The starting design was a 122-residue nanobody modelled against a DUF3263 domain-containing protein from Actinomycetota.

Target sequence: MELSKHDLAILELERSLWTEAGSKEAAIVSQLGLTVTRYYELLNVLIDRPDAERYDPMVVRRLRRIREQRRQSRQDILARASEELSQ

Starting nanobody: QVQLQESGGGLVQAGGSLRLSCAASGTIRRIIEMGWYRQAPGKERELVAGITSRGNTNYADSVKGRFTISRDNAKNTVYLQMNSLKPEDTAVYYCAVDAELSESDPSDYLYWGQGTQVTVSS

Co-folded model of the target and the binder:
């Protein structure tokens, strides 16, 4: 119920298959009028909302999974680098 | 690198049944979730049903009790049994797949079929 028109447009854009470099970023700017940075800030908040998950469970669950995988990879890199410096 | 082959659509009278199938092939490490979306002319694409690799299902309220999603993990295939069809079920139905292609390259996008037309006449 509370998804805004912009929230719906963000989720619809995430449904698309973006195979060419830069094409998603161009669509974000041209279709939504957002900077790429602002878009991902909004997306990150949006995918934690229960109403977004009810609207499109597969997109939201996939995006949460990818976000966690990227966070874990960054932490693993930092932990390895810290361990090497201490030796 | 993932190819989706949809089948089973067509023209059917109200009250009838159809079974859609979608087989995923290509370089796939594992499938996280498979599902069906539909889009009628002039409307937004909406989720119809999804099923996870563990067998957990979800359905749009408009199809609960009439549609059943299932999967065959050995064939990487998802099925949608559509019973008691209504004219408002008329749409292009798209298979959607969330798949991992490798351990080091998680998918950034859902994979979509080309769509199969379902037309329910009154």
């Amino acid at each position: 119920m509370e998804l805004s028109k912009h929230d719906l447009a963000i989720l619809e854009l995430e449904r698309s298959l973006w195979t060419e470099a830069g094409s998603k970023e161009a669509a974000i700017v041209s279709q939504l009028g957002l900077t790429v940075t602002r878009y991902y800030e909004l997306l990150n908040v949006l995918i934690d909302r229960p109403d977004a998950e009810r609207y499109d469970p597969m997109v939201v669950r996939r995006l949460r999974r990818i976000r966690e995988q990227r966070r874990q990879s960054r932490q693993d890199i930092l932990a390895r680098a810290s361990e090497e410096l201490s030796q | 690198q993932v190819q989706l082959q949809e089948s089973g659509g067509g023209l059917v009278q109200a009250g009838g049944s159809l079974r859609l199938s979608c087989a995923a092939s290509g370089t796939i490490r594992r499938i996280i979730e498979m599902g069906w979306y539909r889009q009628a002319p002039g409307k937004e694409r909406e989720l119809v049903a999804g099923i996870t690799s563990r067998g957990n299902t979800n359905y749009a309220d408009s199809v609960k009790g009439r549609f059943t999603i299932s999967r065959d993990n050995a064939k990487n295939t998802v099925y949608l049994q559509m019973n008691s069809l209504k004219p408002e079920d008329t749409a292009v139905y798209y298979c959607a797949v969330d798949a991992e292609l490798s351990e080091s390259d998680p998918s950034d996008y859902l994979y979509w079929g080309q769509g199969t037309q379902v037309t329910v006449s009154s």

Numbering runs sequentially along each chain, not by an antibody scheme. The binder sat on a largely helical, arginine-rich surface. Its CDR3 residues Asp98, Glu100, Asp108 and Leu110 met target Arg62, Arg65, Gln69 and Arg70, while Ile32 and Glu33 in CDR1 reached target Arg65, Met58 and Arg61. Framework residues Tyr37, Arg45, Leu47 and Trp112 covered target Arg15 and Asp56 to Met58. All structures and effects described here were computed, and none was measured by experiment.

The first mutant changed Ala96 to Trp at the base of CDR3, where alanine grazed target Met58. The mutation rendered the binder less potent in the prediction and was dropped. No reliable pose emerged, perhaps because an indole was too bulky for this spot.

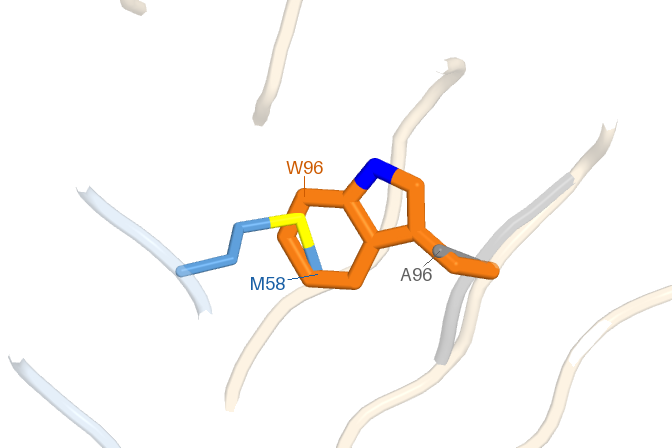
Ala96 to Trp, laid onto the earlier pose near target Met58, with the old side chain gray, the new one orange and target residues blue. Dashes in these pictures mark polar contacts in a single prediction; only those that persist from model to model count as bonds in the text.

Pro106 to Asp replaced a CDR3 proline that brushed target Gln69. This likely made a far tighter binder, by prediction, and the mutant became the best design so far. Asp106 itself only skirted target Arg62, Ile66, Gln69 and Arg70, but its neighbours gained: Asp98 formed a salt bridge with target Arg62, the Ala99 backbone hydrogen-bonded to that arginine, and Tyr109 hydrogen-bonded to target Lys24. Binder Leu47 left target Met58. Added negative charge probably suited the basic surface, and removing proline may have let the loop settle.

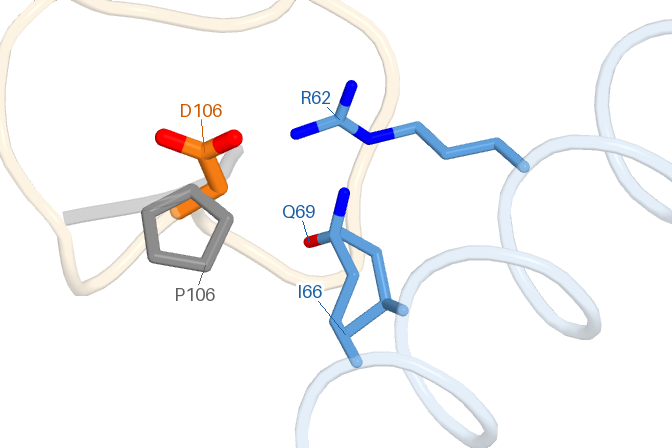
Pro106 to Asp, with target Arg62, Ile66 and Gln69.

On that background came Ser107 to Leu, at a residue whose backbone hydrogen-bonded to target Arg62. The mutant was predicted to associate less readily, and serine stayed. Leucine kept the same backbone bond, so the contacts did not explain the decline.

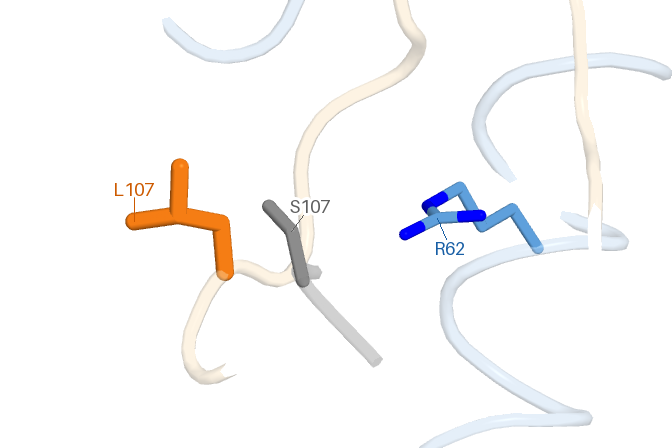
Ser107 to Leu, with target Arg62.

Ala96 to Met was paired with Tyr109 to Gln. Ala96 lay just within reach of target Met58, while Tyr109 rested against target Trp18 and Lys24 and hydrogen-bonded to Lys24 and, through its backbone, Arg62. Computed target engagement was greatly reduced. Met96 made fuller contact with target Met58, but Gln109 only leaned on target Leu17, and the Ala99 backbone bond disappeared. Losing the tyrosine's contacts may have outweighed any gain.

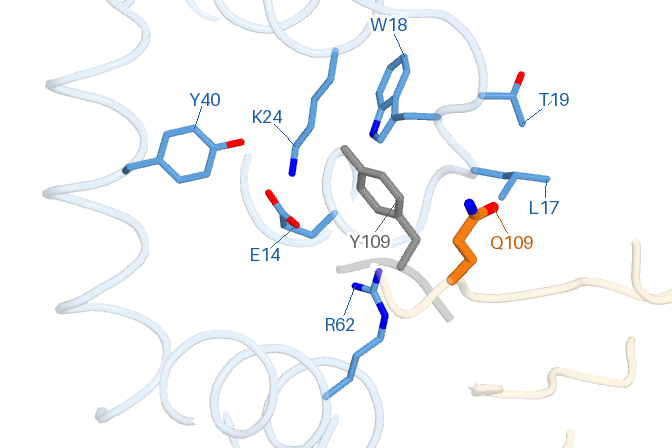
Tyr109 to Gln, with target residues including Leu17, Trp18, Lys24 and Arg62.

Another mutant combined Asp106 to Lys, at the edge of the target's arginine patch, with Tyr109 to Phe, beside target Trp18 and Lys24. The pair rendered the binder far less potent in the model. Lys106 found no lasting partner. Phe109 lay against target Glu14, Ser16, Leu17, Trp18 and Lys24, but lacked the hydroxyl for the Lys24 bond. Charge repulsion, the missing hydroxyl or both could have been responsible.

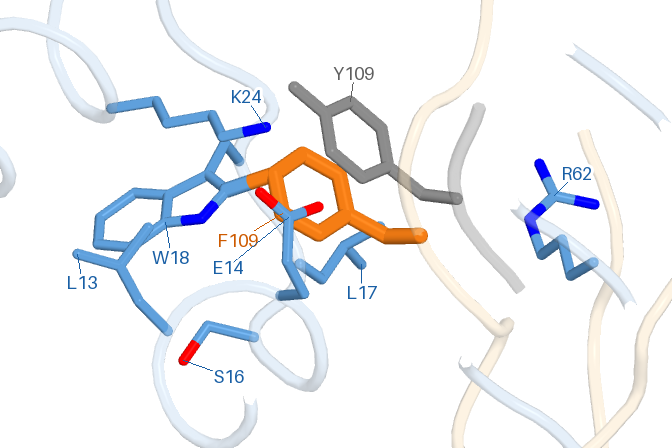
Tyr109 to Phe, with target residues including Leu17, Trp18 and Lys24.

Leu110 to Pro altered a side chain resting on target Met58 and Arg62. The result was predicted to be a much looser binder than the best design so far. Pro110 touched only target Arg62, and although Ala96 closed in on target Met58, the Ala99 bond to target Arg62 and the Tyr109 bond to target Lys24 were lost. Proline probably distorted the loop as well as offering less hydrophobic reach.

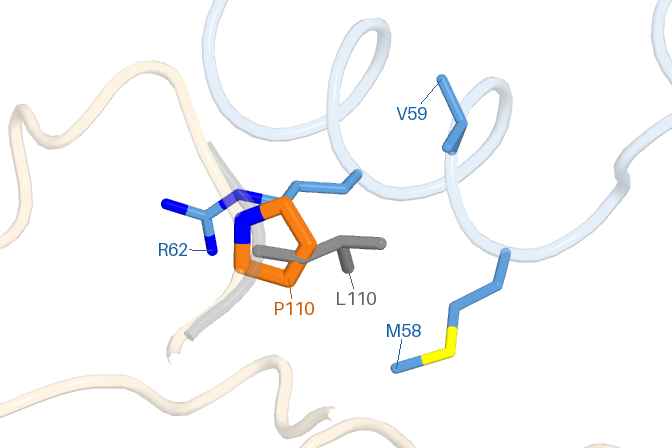
Leu110 to Pro, with target Met58, Val59 and Arg62.

Tyr109 to Leu and Leu110 to Ile changed the neighbours that together spanned target Trp18, Lys24, Met58 and Arg62. This mutant was expected to associate far less readily. It could not be placed dependably on the target. Both new residues were hydrophobic, which suggested that shape or hydrogen bonding also mattered here.

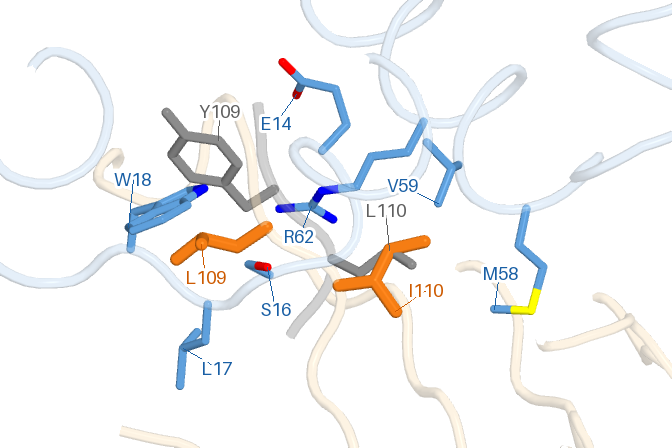
Tyr109 to Leu and Leu110 to Ile, with target residues including Trp18, Met58 and Arg62.

Glu100 to Gly came with Tyr111 to Thr. Glu100 had a salt bridge to target Arg65 and a hydrogen bond to target Gln69, and Tyr111 hydrogen-bonded to target Arg62. Predicted engagement fell sharply. The model gave no trustworthy pose, plausibly because both polar side chains had been cut back, though their shares could not be separated.

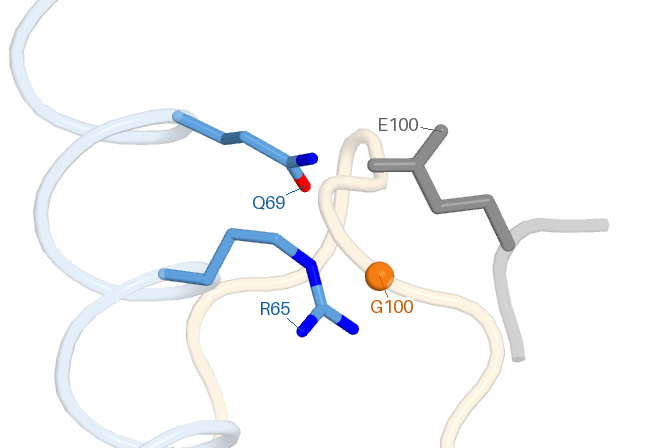
Glu100 to Gly, laid onto the earlier pose near target Arg65 and Gln69.

Ile32 to Met in CDR1 was combined with Leu101 to Asn in CDR3. Ile32 lay against target Arg65, and Leu101 had no persistent partner. The pair rendered the binder more potent by prediction, and this became the best design so far, with Asp106 retained. Met32 still rested on target Arg65 and Asn101 stayed free, but Asp106 now formed a salt bridge with target Arg62. The benefit may have been an indirect adjustment of the loop, and neither mutation could be credited alone.

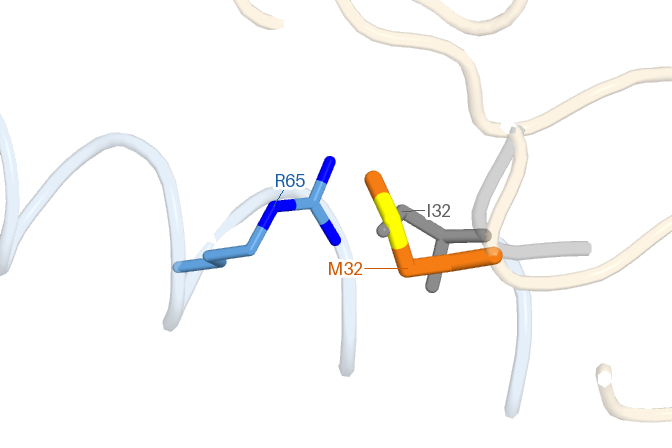
Ile32 to Met, with target Arg65.

From there, Tyr109 to Asn and Leu110 to Trp revisited the residues covering target Trp18, Lys24, Met58 and Arg62. The model indicated a looser binder. Trp110 kept the leucine's partners, but Asn109 held only a hydrogen bond to target Arg62, and both Ala99 and Asp106 lost their bonds to that arginine. Asparagine seemed too small to stand in for the ring, although tryptophan could also have shifted the loop.

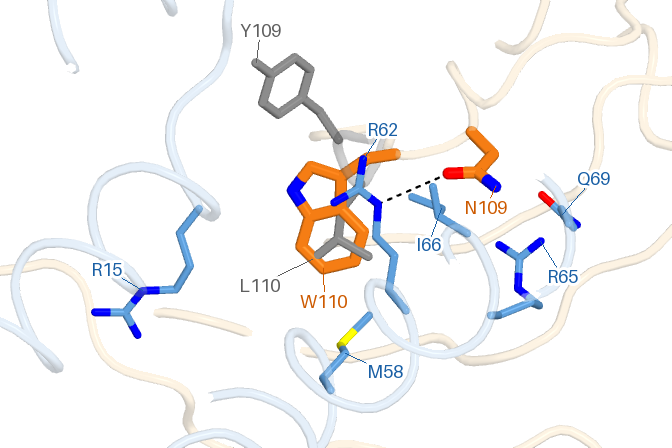
Tyr109 to Asn and Leu110 to Trp, with the old binder laid onto the new pose near target residues including Met58 and Arg62.

Asp108 to His was tried with Tyr109 to Pro. Asp108 touched target Leu63 and formed a salt bridge with target Arg70, while Tyr109 held target Trp18, Lys24 and Arg62. The mutant was computed to associate much less readily. Both new residues made only backbone bonds to target Arg62. Extra contact elsewhere with target Met58 and Val59 apparently could not replace the salt bridge and the aromatic contacts.

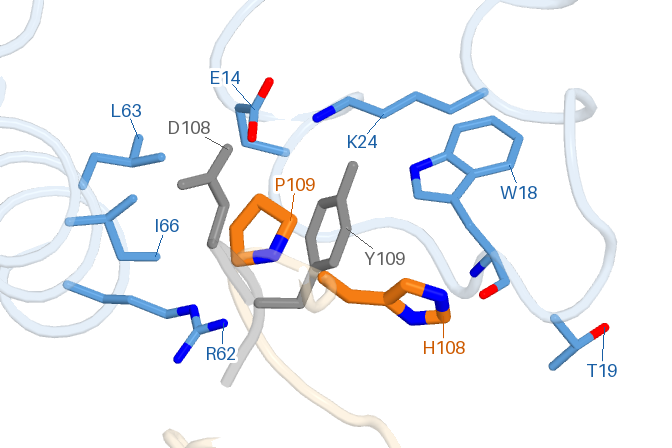
Asp108 to His and Tyr109 to Pro, with target residues including Trp18, Lys24, Arg62 and Leu63.

Tyr111 to His changed a residue that by now only brushed target Arg62. Modelled engagement was strongly reduced. His111 made no lasting contact, and the Ala99 and Asp106 bonds to target Arg62 disappeared. The tyrosine may therefore have supported the loop more than its light contact suggested.

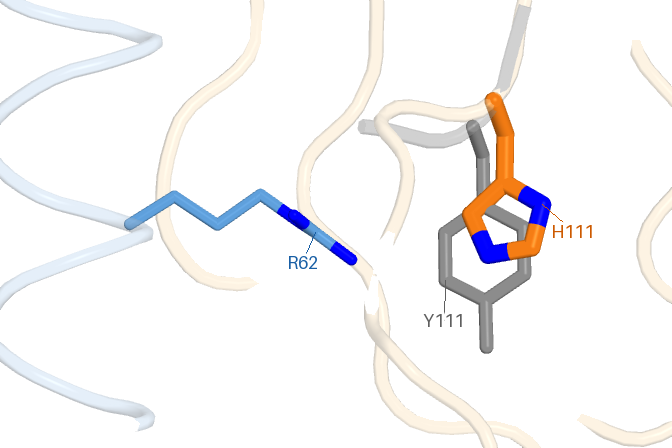
Tyr111 to His, with target Arg62.

In CDR1, Glu33 to Tyr was paired with Gly35 to Ile. Glu33 lay on target Met58 and formed a salt bridge with target Arg61, and Gly35 just reached Met58. The mutations rendered the binder far less potent in the prediction. No convincing pose was found. Losing the charge pair and crowding target Met58 were both plausible causes.

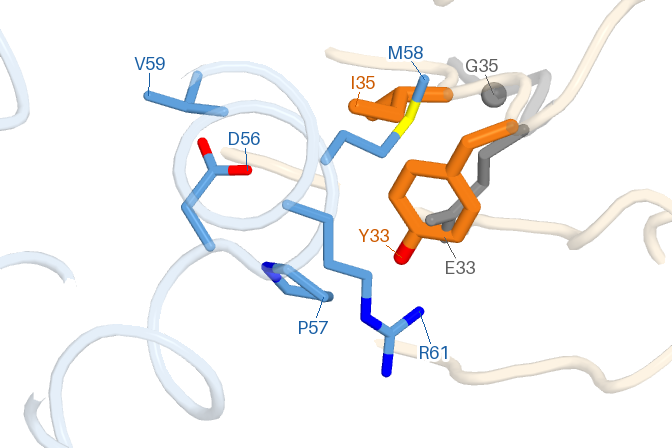
Glu33 to Tyr and Gly35 to Ile, laid onto the earlier pose near target residues including Met58 and Arg61.

Ala99 to Pro and Asn101 to Arg changed one residue whose backbone bonded to target Arg62 and another with no regular partner. The predicted result was a far looser binder. Pro99 merely grazed target Arg62, and Arg101 lay on target Ile66 and Gln69, close to the like charge of Arg70. Glu100 lost its bonds to target Arg65 and Gln69, and Asp106 switched from target Arg62 to Arg70. Backbone strain, repulsion or both probably rearranged the loop.

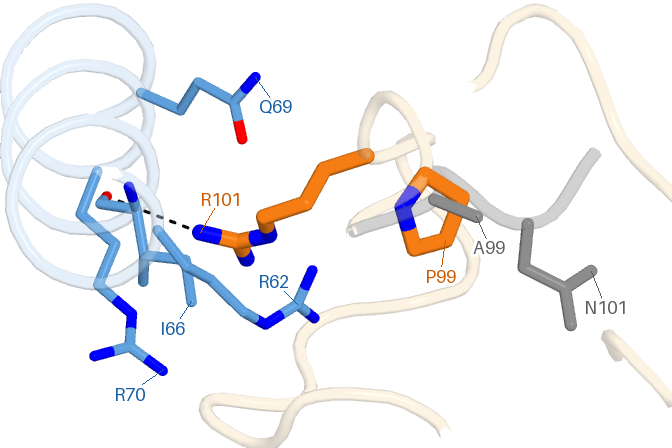
Ala99 to Pro and Asn101 to Arg, with the old binder laid onto the new pose near target Arg62, Ile66, Gln69 and Arg70.

Val97 to Leu accompanied Asp108 to Phe. Val97 skimmed target Met58, and Asp108 met target Leu63 and Arg70. The mutant was predicted to associate far less readily. Leu97 still only skimmed target Met58, while Phe108 lay against target Arg65 and Gln69 with a backbone bond to Arg62. The ring's new contacts seemed a poor exchange for the salt bridge to target Arg70.

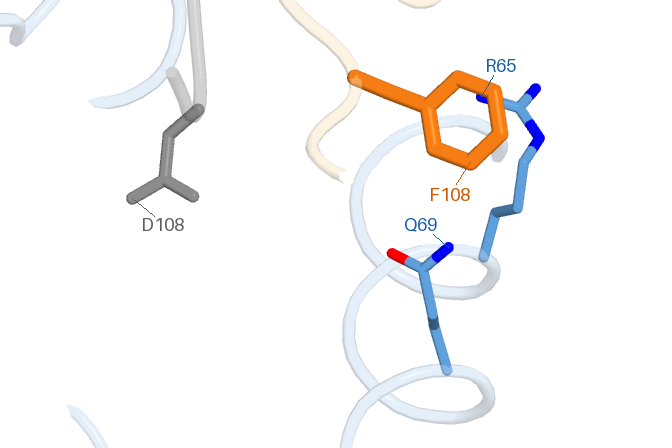
Asp108 to Phe, with the old binder laid onto the new pose near target Arg65 and Gln69.

Ala96 to Gly, at the fringe of target Met58, was combined with Tyr109 to Asp, beside target Trp18 and Lys24. Computed engagement dropped steeply. Gly96 remained marginal. Asp109 touched target Leu17 and formed a salt bridge with target Arg62, and Asp108 gained one with target Arg65, but the contacts with target Trp18 and Lys24 and the Ala99 backbone bond were gone. Extra acidity apparently could not make up for them.

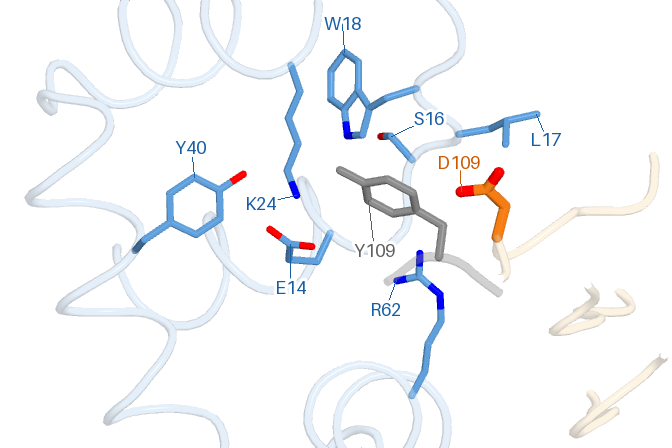
Tyr109 to Asp, with target residues including Leu17, Trp18, Lys24 and Arg62.

Asp106 to Val replaced a side chain now salt-bridged to target Arg62. This rendered the binder much less potent, according to the model. Val106 rested on target Ile66 instead, and Asp108 slipped off target Leu63. Since valine also lacked proline's constraint, the aspartate's earlier benefit probably owed much to its charge.

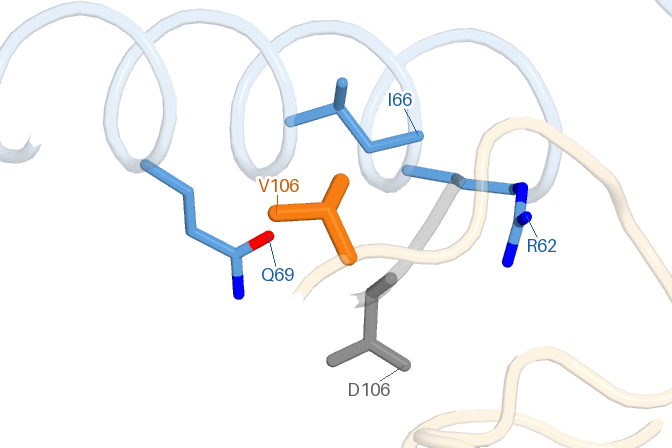
Asp106 to Val, with target Arg62, Ile66 and Gln69.

Asp98 to Gly was paired with Asp108 to Leu. Asp98 formed salt bridges with target Arg62 and Arg65, and Asp108 with target Arg70. A far looser binder was predicted. Its position on the target was uncertain, consistent with the loss of acidic anchors along the arginine-rich helix.

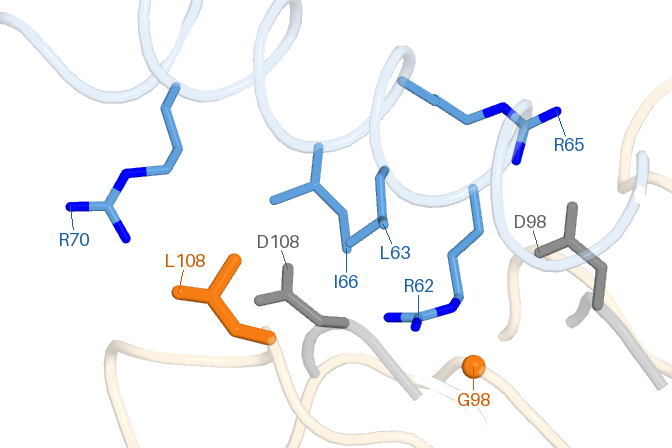
Asp98 to Gly and Asp108 to Leu, with target residues including Arg62, Arg65 and Arg70.

Asp98 to Phe and Asp108 to Tyr put rings in place of the same partners of target Arg62, Arg65 and Arg70. The mutant was expected to associate far less readily. Again there was no reliable pose. Aromatic rings can stack against arginine, but here they apparently could not substitute for the carboxylates.

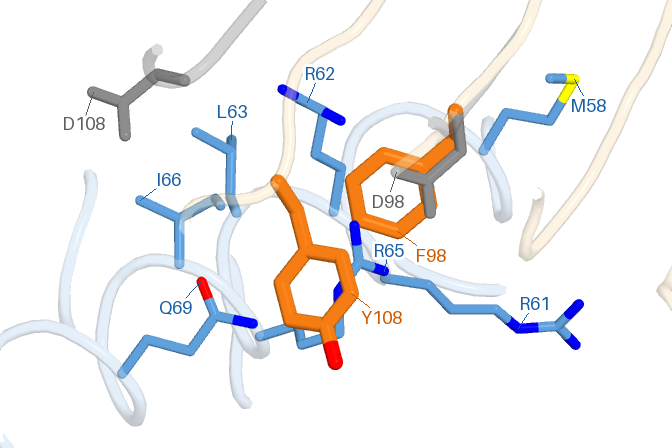
Asp98 to Phe and Asp108 to Tyr, laid onto the earlier pose near target residues including Arg62 and Arg65.

The best design overall carried Ile32 to Met, Leu101 to Asn and Pro106 to Asp. It was predicted to bind far better than the start, with moderate confidence in the modelled interface.

Final nanobody: QVQLQESGGGLVQAGGSLRLSCAASGTIRRIMEMGWYRQAPGKERELVAGITSRGNTNYADSVKGRFTISRDNAKNTVYLQMNSLKPEDTAVYYCAVDAENSESDDSDYLYWGQGTQVTVSS

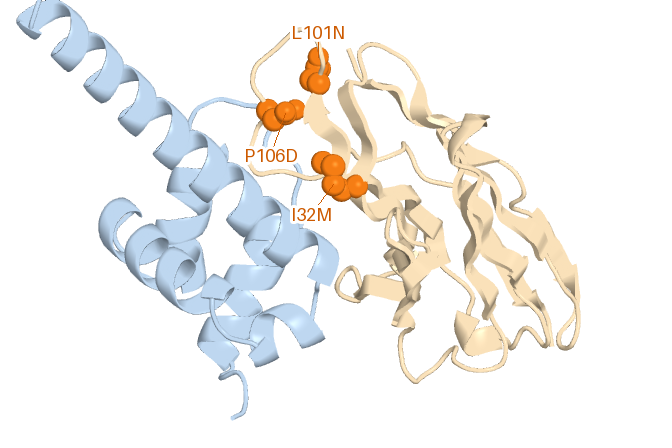
The final complex, with the target pale blue, the binder pale orange and the side chains that differ from the start as orange spheres.

Against this target, the predictions favored an acidic CDR3 arranged around target Arg62. Binder Asp98, Glu100, Asp106 and Asp108 paired with target Arg62, Arg65 and Arg70, supported by backbone bonds from binder Ala99, Ser107 and Tyr109. The evidence was clearest for Asp106, since the other acids were only changed in double mutants. Beside them, the models favored Tyr109 against target Trp18 and Lys24, Leu110 over target Met58 and Arg62, and Tyr111 as a likely loop support, although Tyr109 was never changed alone. In CDR1, Glu33 paired with target Arg61 and Met32 lay on target Arg65, while framework Tyr37, Arg45, Leu47 and Trp112 covered target Arg15, Asp56 and Pro57.

The predictions disfavored mutants that put positive charge at binder positions 101 or 106, proline at 99, 109 or 110, leucine at 107, or bulk at 35 or 96 near target Met58. Above all, they favored keeping the acids that faced the target's arginines over trading them for hydrophobic contact.